# Design review: an antibody Fv against a bacterial recombinase

The target is a bacterial recombinase: MAKKPNKATKELYKKAVNFGCVVCKLHMGVYTEPCIHHLTGAGMGKKSDKIIPLCHTHHQGIEGIHHIGTKKWEKKFGSQSDLAQYFLAQD

The starting Fv, numbered sequentially along each chain: VH: QVQLQQSDAELVKPGASVKISCKASGYDFTGYEMHWAKQKPEQGLEWIGYILLKSGQTKYNEKFKGKATLTADKSSSTAYMQLNSLTSEDSAVYFCKRGLWFHWGQGTTLTVSS VL: DIQMTQSPASLSVSVGETVTITCRASENIYPGVAWYQQKQGKSPQLLVYAFGKLFDGVPSRFSGSGSGTQYSLKINSLQSEDFGSYYCQHDLNNPWTFGGGTRLEIK

Here is the predicted structure of the unmutated complex.
Amino acid sequence: MAKKPNKATKELYKKAVNFGCVVCKLHMGVYTEPCIHHLTGAGMGKKSDKIIPLCHTHHQGIEGIHHIGTKKWEKKFGSQSDLAQYFLAQD
Amino acid sequence: QVQLQQSDAELVKPGASVKISCKASGYDFTGYEMHWAKQKPEQGLEWIGYILLKSGQTKYNEKFKGKATLTADKSSSTAYMQLNSLTSEDSAVYFCKRGLWFHWGQGTTLTVSS
Amino acid sequence: DIQMTQSPASLSVSVGETVTITCRASENIYPGVAWYQQKQGKSPQLLVYAFGKLFDGVPSRFSGSGSGTQYSLKINSLQSEDFGSYYCQHDLNNPWTFGGGTRLEIK
């Protein structure tokens, strides 16, 4: 059964939508509408509470983490944990 | 070709306000943040703030809250920075810039003189 | 606020030499620093940005490196047109502070 997001989670998602895709921002300096990506992969062993905003292209599209795989994606765009720390440090 | 054309140099009295413009061409104006920076003669650079042109969202360096107000006019592809309650400490060259890093305007010299 | 300590403040070198300018941040930063060149009376021009990427049109003799709190701009085989001032700026968060600058003079 899916959990309802609490107020803090809703505010974080609003911040993510306003910020845009972190990859587009850091690599191209542009705003692109994002989806919410929950961090996974090596070193965690489970789905993380940390998120990063990613546009379709960098989330599930041709250059997406769910398309090209975590290792190749992180080599190209930066580690998920670094990107999450970066996003959370933004106002 | 990306071009940011800033308004002409200003000579103003203490206590006044000034509005510096930055007209953009050669790219999708609303797809980028417009950032502003200050450079005092023979001193370093300071980041002032940005406006995200798609939404109008602004963020400011705390040092410049109340001093600077950032706005934009999408129809003319022009960003503006208003500086209020001017003092001699506000005398500087002010730059607009597309995004955090990329293209810079040519600069607008502001002289605040009694 | 993140303090950016840039060194040296000035440097006098000959054409053909290799120059390294450094910036130290008061805390770990990500993705790093941007580097700008500013000629007398002109606006700053981007050289290197996010993750050490070289901006389009910048000669390959320029390179950026570093991680954590220490970052460097290297200029190999210095040319006469490379004189001017150089600034770093961290890429992390508000306020995106600049280093104090390095004036590069060509002998």

Every structure and binding outcome here comes from prediction, and none has been measured.

## The light chain around target Tyr86

The first mutant carries light-chain A50G and L92P. Ala50, in CDR-L2, grazes target Leu26, while Leu92, in CDR-L3, rests against target Tyr86 and hydrogen-bonds through its backbone to target Gln90. Judged against the starting design, the mutant's predicted hold on the target is far looser. No reliable pose emerges, so contacts cannot explain the loss. Proline may distort CDR-L3, or glycine may make CDR-L2 too flexible. The starting design remains the incumbent.

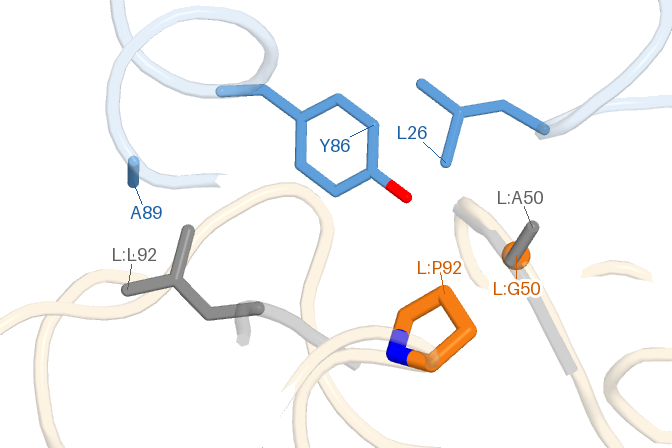
Light-chain L92P and A50G, laid onto the earlier pose near target Leu26, Tyr86 and Ala89, with old side chains gray, new ones orange and target residues blue. Here and below, any dashes link polar atoms that lie close in one sampled model; the text goes by what most predictions agree on, which may be fewer bonds.

Light-chain D91Q and N93R alter two CDR-L3 residues with only glancing contacts, Asp91 with target Tyr86 and Asn93 with target Ala89 and Gln90. Predicted affinity after these substitutions stands above that of the incumbent, and both are carried forward. The backbone of Gln91 hydrogen-bonds to target Tyr86, and Arg93 brushes target Ala89, Gln90 and Asp91. Light-chain Pro31 also replaces its neighbor Tyr30 against target Tyr86. Removing an acid and adding a base plausibly suits the area near target Asp91, though neither change is tested alone.

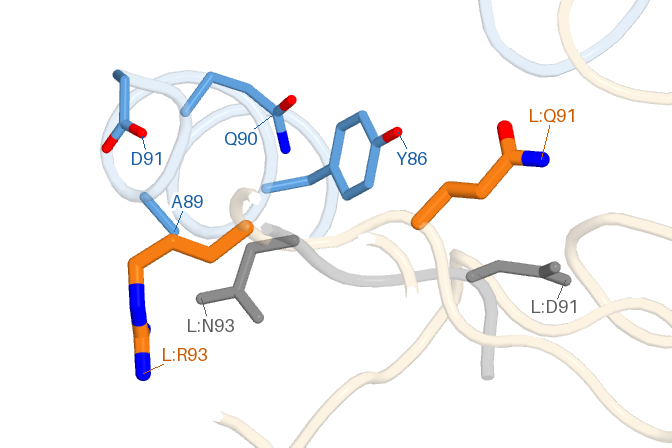
Light-chain N93R and D91Q beside target Tyr86, Ala89, Gln90 and Asp91.

## CDR-H3 and its neighboring loops

Heavy-chain W101P removes a CDR-H3 tryptophan that lies against target Leu26. The sequence containing it is predicted to bind far more loosely than the incumbent and is set aside. Pro101 meets target Met28 and Gly29 instead, while heavy-chain Leu100 and Phe102 lose their contacts with target Lys25 and Met28, respectively. In this setting, proline seems to rearrange the loop as well as remove a large hydrophobic surface.

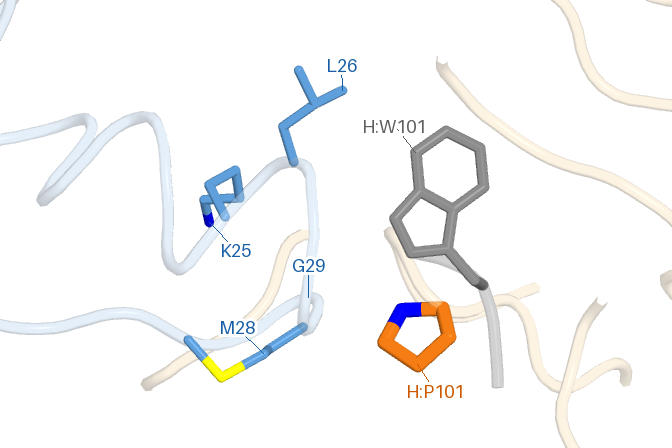
Heavy-chain W101P with target Lys25, Leu26, Met28 and Gly29.

The next mutant combines heavy-chain G31L and W101P with light-chain L92F. Gly31, in CDR-H1, shares a backbone hydrogen bond with target Tyr31, Trp101 covers target Leu26, and Leu92 touches target Tyr86 and Ala89. With this combination, predicted binding gets better, and all three substitutions enter the incumbent. Leu31 keeps the backbone bond, and Pro101 has no lasting contact. Phe92 spreads across target Gln85, Tyr86 and Ala89 while retaining the backbone bond to target Gln90, and light-chain Pro31 regains target Leu26. Broader packing on the helix may offset the missing tryptophan, but the credit cannot be assigned to one substitution.

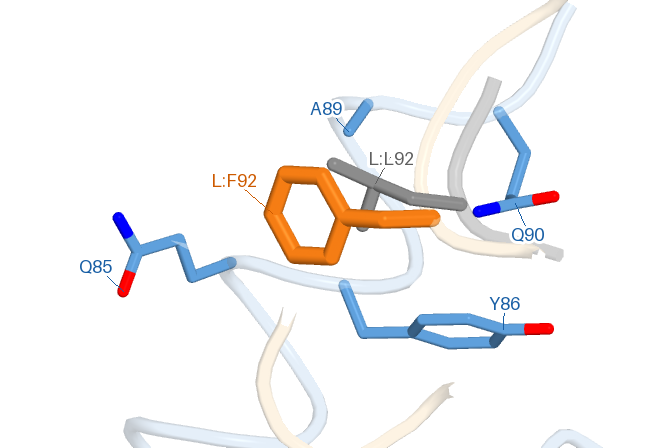
Light-chain L92F against target Gln85, Tyr86, Ala89 and Gln90.

Heavy-chain L100G comes with light-chain N94T. Leu100 skims target Lys25 and Gly29, and Asn94, in CDR-L3, hydrogen-bonds to target Asp91. In this mutant, modelled recognition of the target is poorer, so the incumbent stays. Gly100 makes no steady contact, whereas Thr94 keeps the hydrogen bond. The contacts change too little to explain the result, although glycine may loosen CDR-H3 or branched threonine may fit CDR-L3 less well.

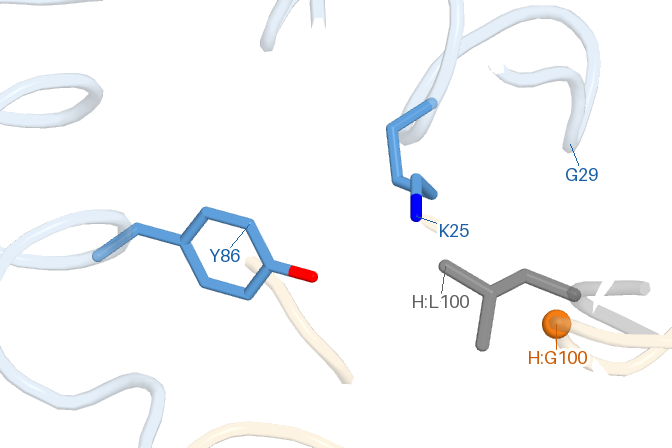
Heavy-chain L100G with target Lys25, Gly29 and Tyr86.

## CDR-L3 and CDR-L2 at the target's helices

Light-chain F92Y and R93Y replace the phenylalanine lying across target Gln85, Tyr86 and Ala89 and the arginine touching target Ala89. The prediction places this pair far below the incumbent, and neither is kept. Tyr92 hydrogen-bonds to target Gln85 and retains its other contacts, while Tyr93 still meets target Ala89. These contacts do not account for so large a drop. Partly burying a hydroxyl could be costly, as could losing the positive charge near target Asp91.

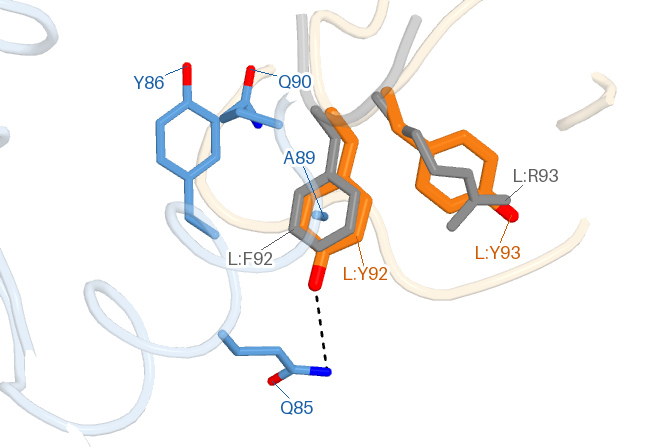
Light-chain F92Y and R93Y beside target Gln85, Tyr86, Ala89 and Gln90.

Light-chain K53R changes a CDR-L2 lysine that hydrogen-bonds to target His27. Judged against the incumbent, the mutant's computed hold is looser, and lysine stays. Arg53 still bonds to the histidine and also leans against it, so the added contact brings no net benefit. Since the charge is unchanged, the bulkier guanidinium group may simply fit less well than lysine's compact amine.

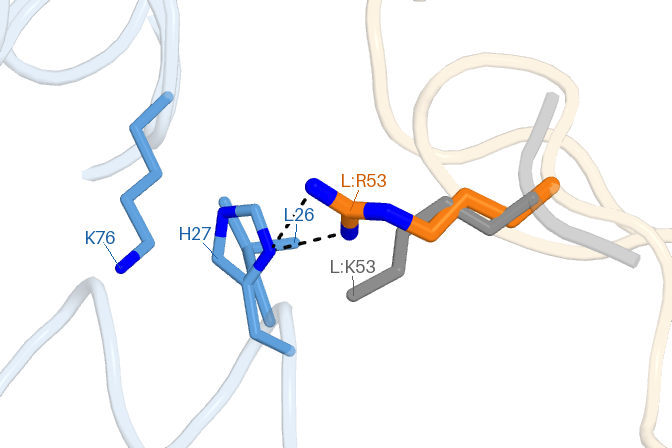
Light-chain K53R near target Leu26, His27 and Lys76.

## The loops surrounding target Lys25 and Leu26

Heavy-chain L100Y is paired with light-chain F92E. Leu100 lightly touches target Lys25 and Gly29, and Phe92 covers the helix around target Tyr86. Predicted affinity after these substitutions stands far below that of the incumbent, which is retained. The Fv adopts a different pose, with Tyr100 against target Cys24, Met28, Thr32, Thr57 and His58, and Glu92 just reaching target Lys25. A carboxylate is probably a poor replacement for a ring on the Tyr86 patch, although the larger residue in CDR-H3 could also drive the move.

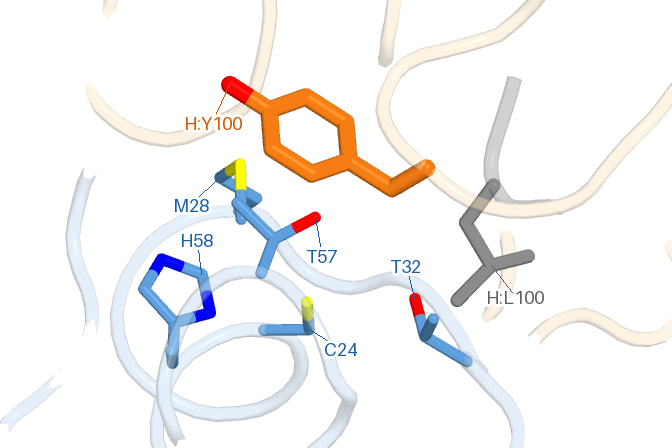
Heavy-chain L100Y, with the old binder laid onto the new pose, among target Cys24, Met28, Thr32, Thr57 and His58.

Heavy-chain K54R and L100M accompany light-chain F51Y. Lys54, in CDR-H2, lies along target Tyr31, Leu100 grazes target Lys25 and Gly29, and Phe51, in CDR-L2, sits on target Leu26, His27 and Gly78. The sequence containing all three is predicted to bind more loosely and is dropped. Arg54 keeps its contact, and Met100 touches the target only faintly. Tyr51 adds packing and a hydrogen bond to the backbone of target Phe77, but light-chain Lys53 loses its bond to target His27. That trade may be unfavorable, though the heavy-chain changes could also contribute.

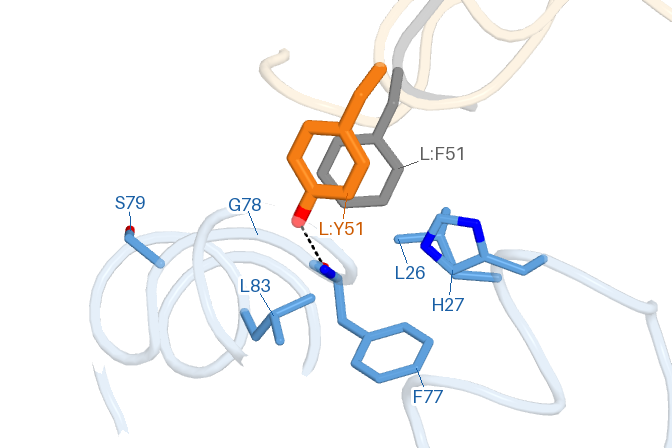
Light-chain F51Y among target Leu26, His27, Phe77, Gly78, Ser79 and Leu83.

Heavy-chain F102Y joins light-chain N28D and P31R. Phe102 has no steady target contact; in CDR-L1, Asn28 brushes target Gln85 and Pro31 spans target Leu26 and Tyr86. When these three come together, predicted binding gets far worse, and none is kept. Arg31 forms a salt bridge with target Asp82 in place of the proline's packing, and neither Tyr102 nor Asp28 engages the target. Light-chain Phe51 also leaves target His27. A likely reading is that the salt bridge cannot repay the lost hydrophobic contact with both helices.

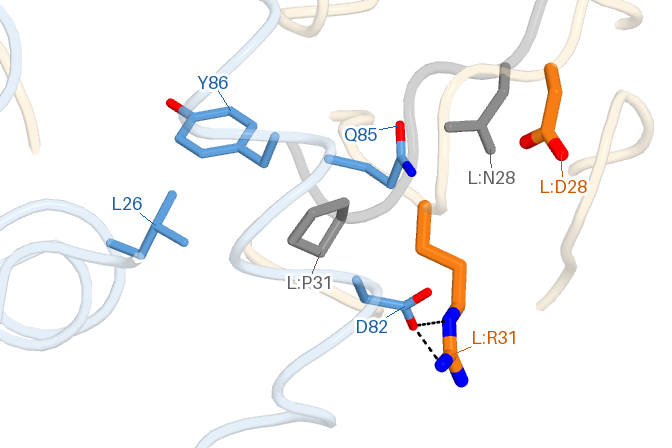
Light-chain P31R and N28D with target Leu26, Asp82, Gln85 and Tyr86.

## CDR-H2 near target Asn18

Heavy-chain L52F replaces a CDR-H2 leucine that only just reaches target Asn18. In this mutant, modelled recognition of the target is better, and it becomes the incumbent. Phe52 lies against target Tyr31, heavy-chain Leu31 now packs there too, and heavy-chain Ser55 meets target Asn18. Because the substitution is made alone, the gain belongs to it. The larger aromatic side chain probably helps enclose the target's tyrosine.

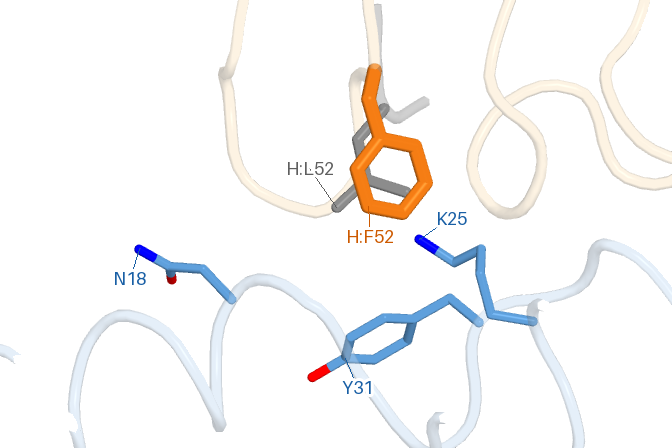
Heavy-chain L52F with target Asn18, Lys25 and Tyr31.

## The light chain at target Leu26 and His27

Light-chain G32I and K53R change a CDR-L1 glycine with no steady contact and the lysine bonded to target His27. The prediction places the pair far below the incumbent, so both are discarded. Ile32 reaches target Leu26, but light-chain Pro31 and Phe51 both lose that residue, and Pro31 also loses target Tyr86. Arg53 touches target His27 and bonds to its backbone. K53R alone costs less on the previous incumbent, which suggests that isoleucine adds harm by crowding out its neighbors.

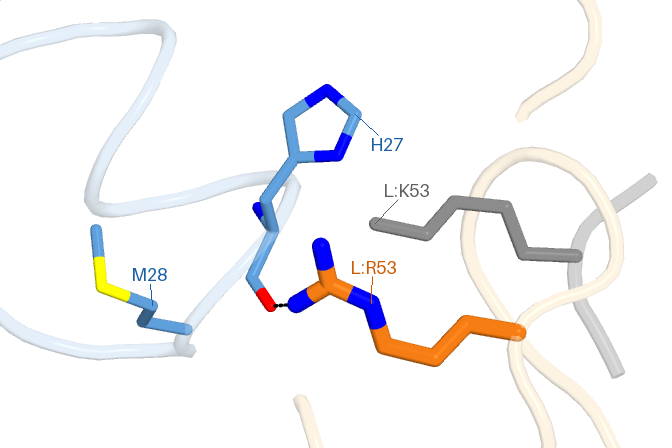
Light-chain K53R beside target His27 and Met28.

## Target Tyr31 and the Ala89 to Asp91 stretch

Heavy-chain K54L and light-chain N94Y replace the lysine alongside target Tyr31 and the asparagine bonded to target Asp91. Judged against the incumbent, the mutant's predicted hold is far looser, and it is not kept. Leu54 still contacts target Tyr31, but Tyr94 loses the hydrogen bond and merely grazes target Gln90. Heavy-chain Ser55 also leaves target Asn18. The missing bond is a plausible cause, though removing the lysine's charge may matter too.

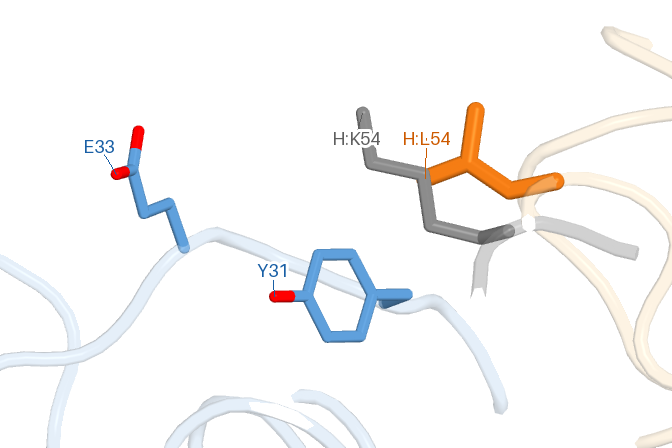
Heavy-chain K54L near target Tyr31 and Glu33.

Light-chain R93K exchanges an arginine that now only skims target Ala89. Predicted affinity after the substitution stands about level with that of the incumbent, which keeps arginine. Lys93 settles more closely on target Ala89, and the backbone of light-chain Gln91 gains a hydrogen bond to target Gln90. The position appears to accept either long, basic side chain.

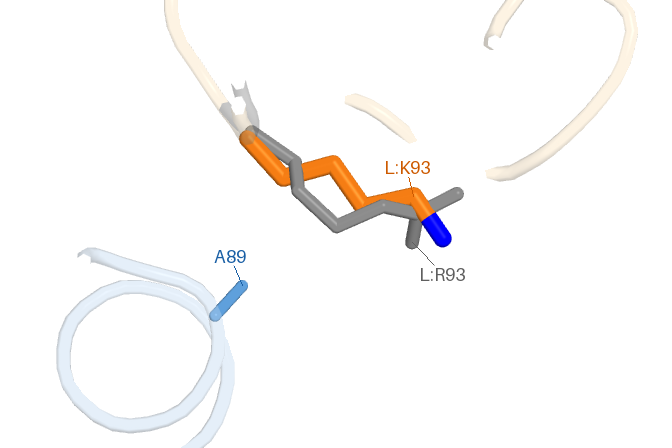
Light-chain R93K beside target Ala89.

Heavy-chain L31Y replaces a leucine that touches target Val30 and Tyr31 and shares a backbone hydrogen bond with the latter. The sequence containing it is predicted to bind about as tightly as the incumbent, so leucine stays. The new tyrosine keeps the backbone bond but loses the packing, while heavy-chain Leu100 and light-chain Gln91 gain backbone bonds to target Gly29 and Gln90, respectively. Either these changes balance, or this side chain matters little.

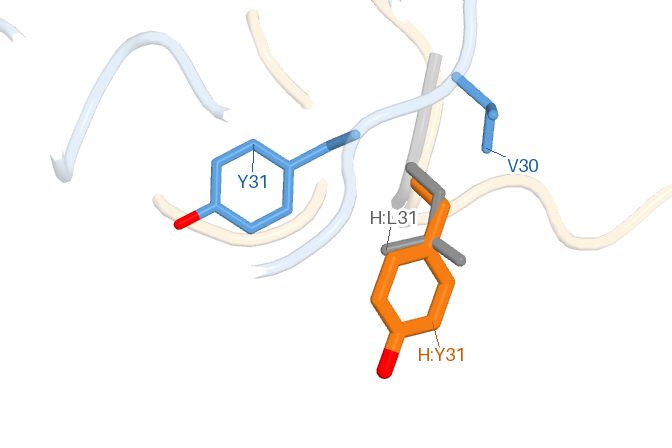
Heavy-chain L31Y with target Val30 and Tyr31.

Heavy-chain L31N is combined with light-chain Q91N and N94T. Leu31 rests on target Val30 and Tyr31, Gln91 brushes target Tyr86 and Gln90, and Asn94 bonds to target Asp91. With these substitutions, predicted binding gets far worse, and the incumbent stands. Asn31 keeps only the backbone bond, Asn91 hydrogen-bonds to target Tyr86 and, through its backbone, to target Gln90, and Thr94 preserves the bond to target Asp91. The contacts leave the size of the loss unexplained. N94T is a suspect because both mutants carrying it fall behind, but it is never tested alone.

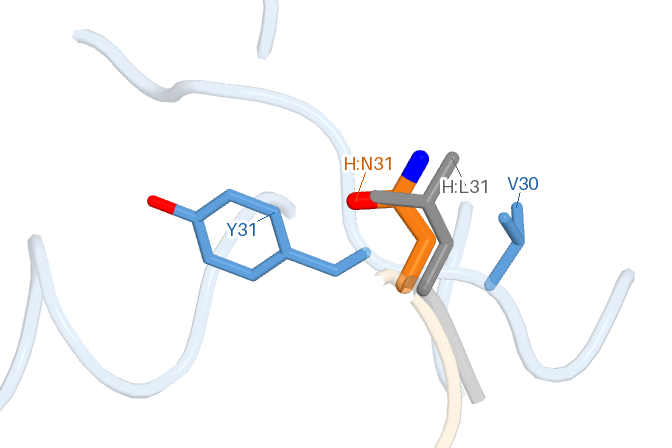
Heavy-chain L31N with target Val30 and Tyr31.

## The whole interface

The best design carries heavy-chain G31L, L52F and W101P with light-chain D91Q, L92F and N93R. It is predicted to bind far better than the starting Fv, and its interface is modelled with confidence.

Its sequence is: VH: QVQLQQSDAELVKPGASVKISCKASGYDFTLYEMHWAKQKPEQGLEWIGYIFLKSGQTKYNEKFKGKATLTADKSSSTAYMQLNSLTSEDSAVYFCKRGLPFHWGQGTTLTVSS VL: DIQMTQSPASLSVSVGETVTITCRASENIYPGVAWYQQKQGKSPQLLVYAFGKLFDGVPSRFSGSGSGTQYSLKINSLQSEDFGSYYCQHQFRNPWTFGGGTRLEIK

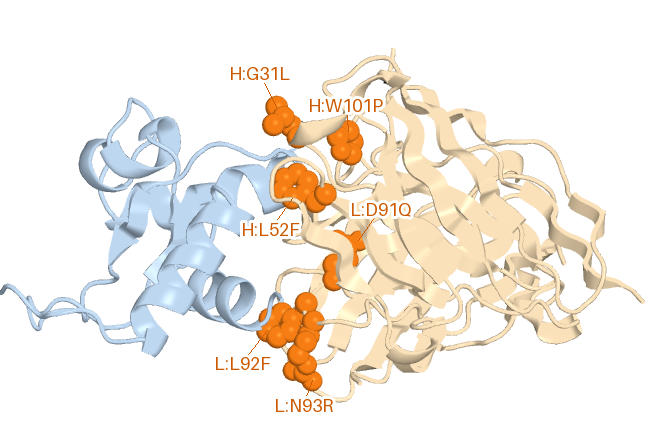
The final complex, with the target pale blue, the binder pale orange and the side chains that differ from the start as orange spheres.

On the heavy chain, the predictions favor surrounding target Tyr31, most clearly with an aromatic ring at position 52. Lys54 flanks the same tyrosine. Position 31 keeps its backbone bond with every residue tried, and leucine and tyrosine serve about equally there. Heavy-chain Glu33 forms a salt bridge with target Lys25, heavy-chain Tyr32 covers target Gly29 and Val30, and heavy-chain Lys59 meets target Asp91, but no mutant tests their importance.

On the light chain, the predictions favor nonpolar packing around target Leu26 and Tyr86, supplied by Pro31, Phe51 and Phe92, with Gly32 apparently leaving them room. At the polar contacts they prefer lysine to arginine at position 53, facing target His27, and seem to prefer asparagine at 94, facing target Asp91. A neutral Gln91 and either arginine or lysine at 93 complete the favored CDR-L3. Most of these preferences are inferred from combined substitutions.

The predictions argue against polar or charged replacements in that nonpolar patch, proline at light-chain 92 and bulk at light-chain 32. CDR-H3 calls for caution despite its sparse contacts: every mutant that alters heavy-chain Leu100 fares worse, always alongside other changes, and heavy-chain W101P is tolerated only in combination. Against this target, a new hydrogen bond or salt bridge is not enough to expect tighter binding, especially when it displaces existing packing.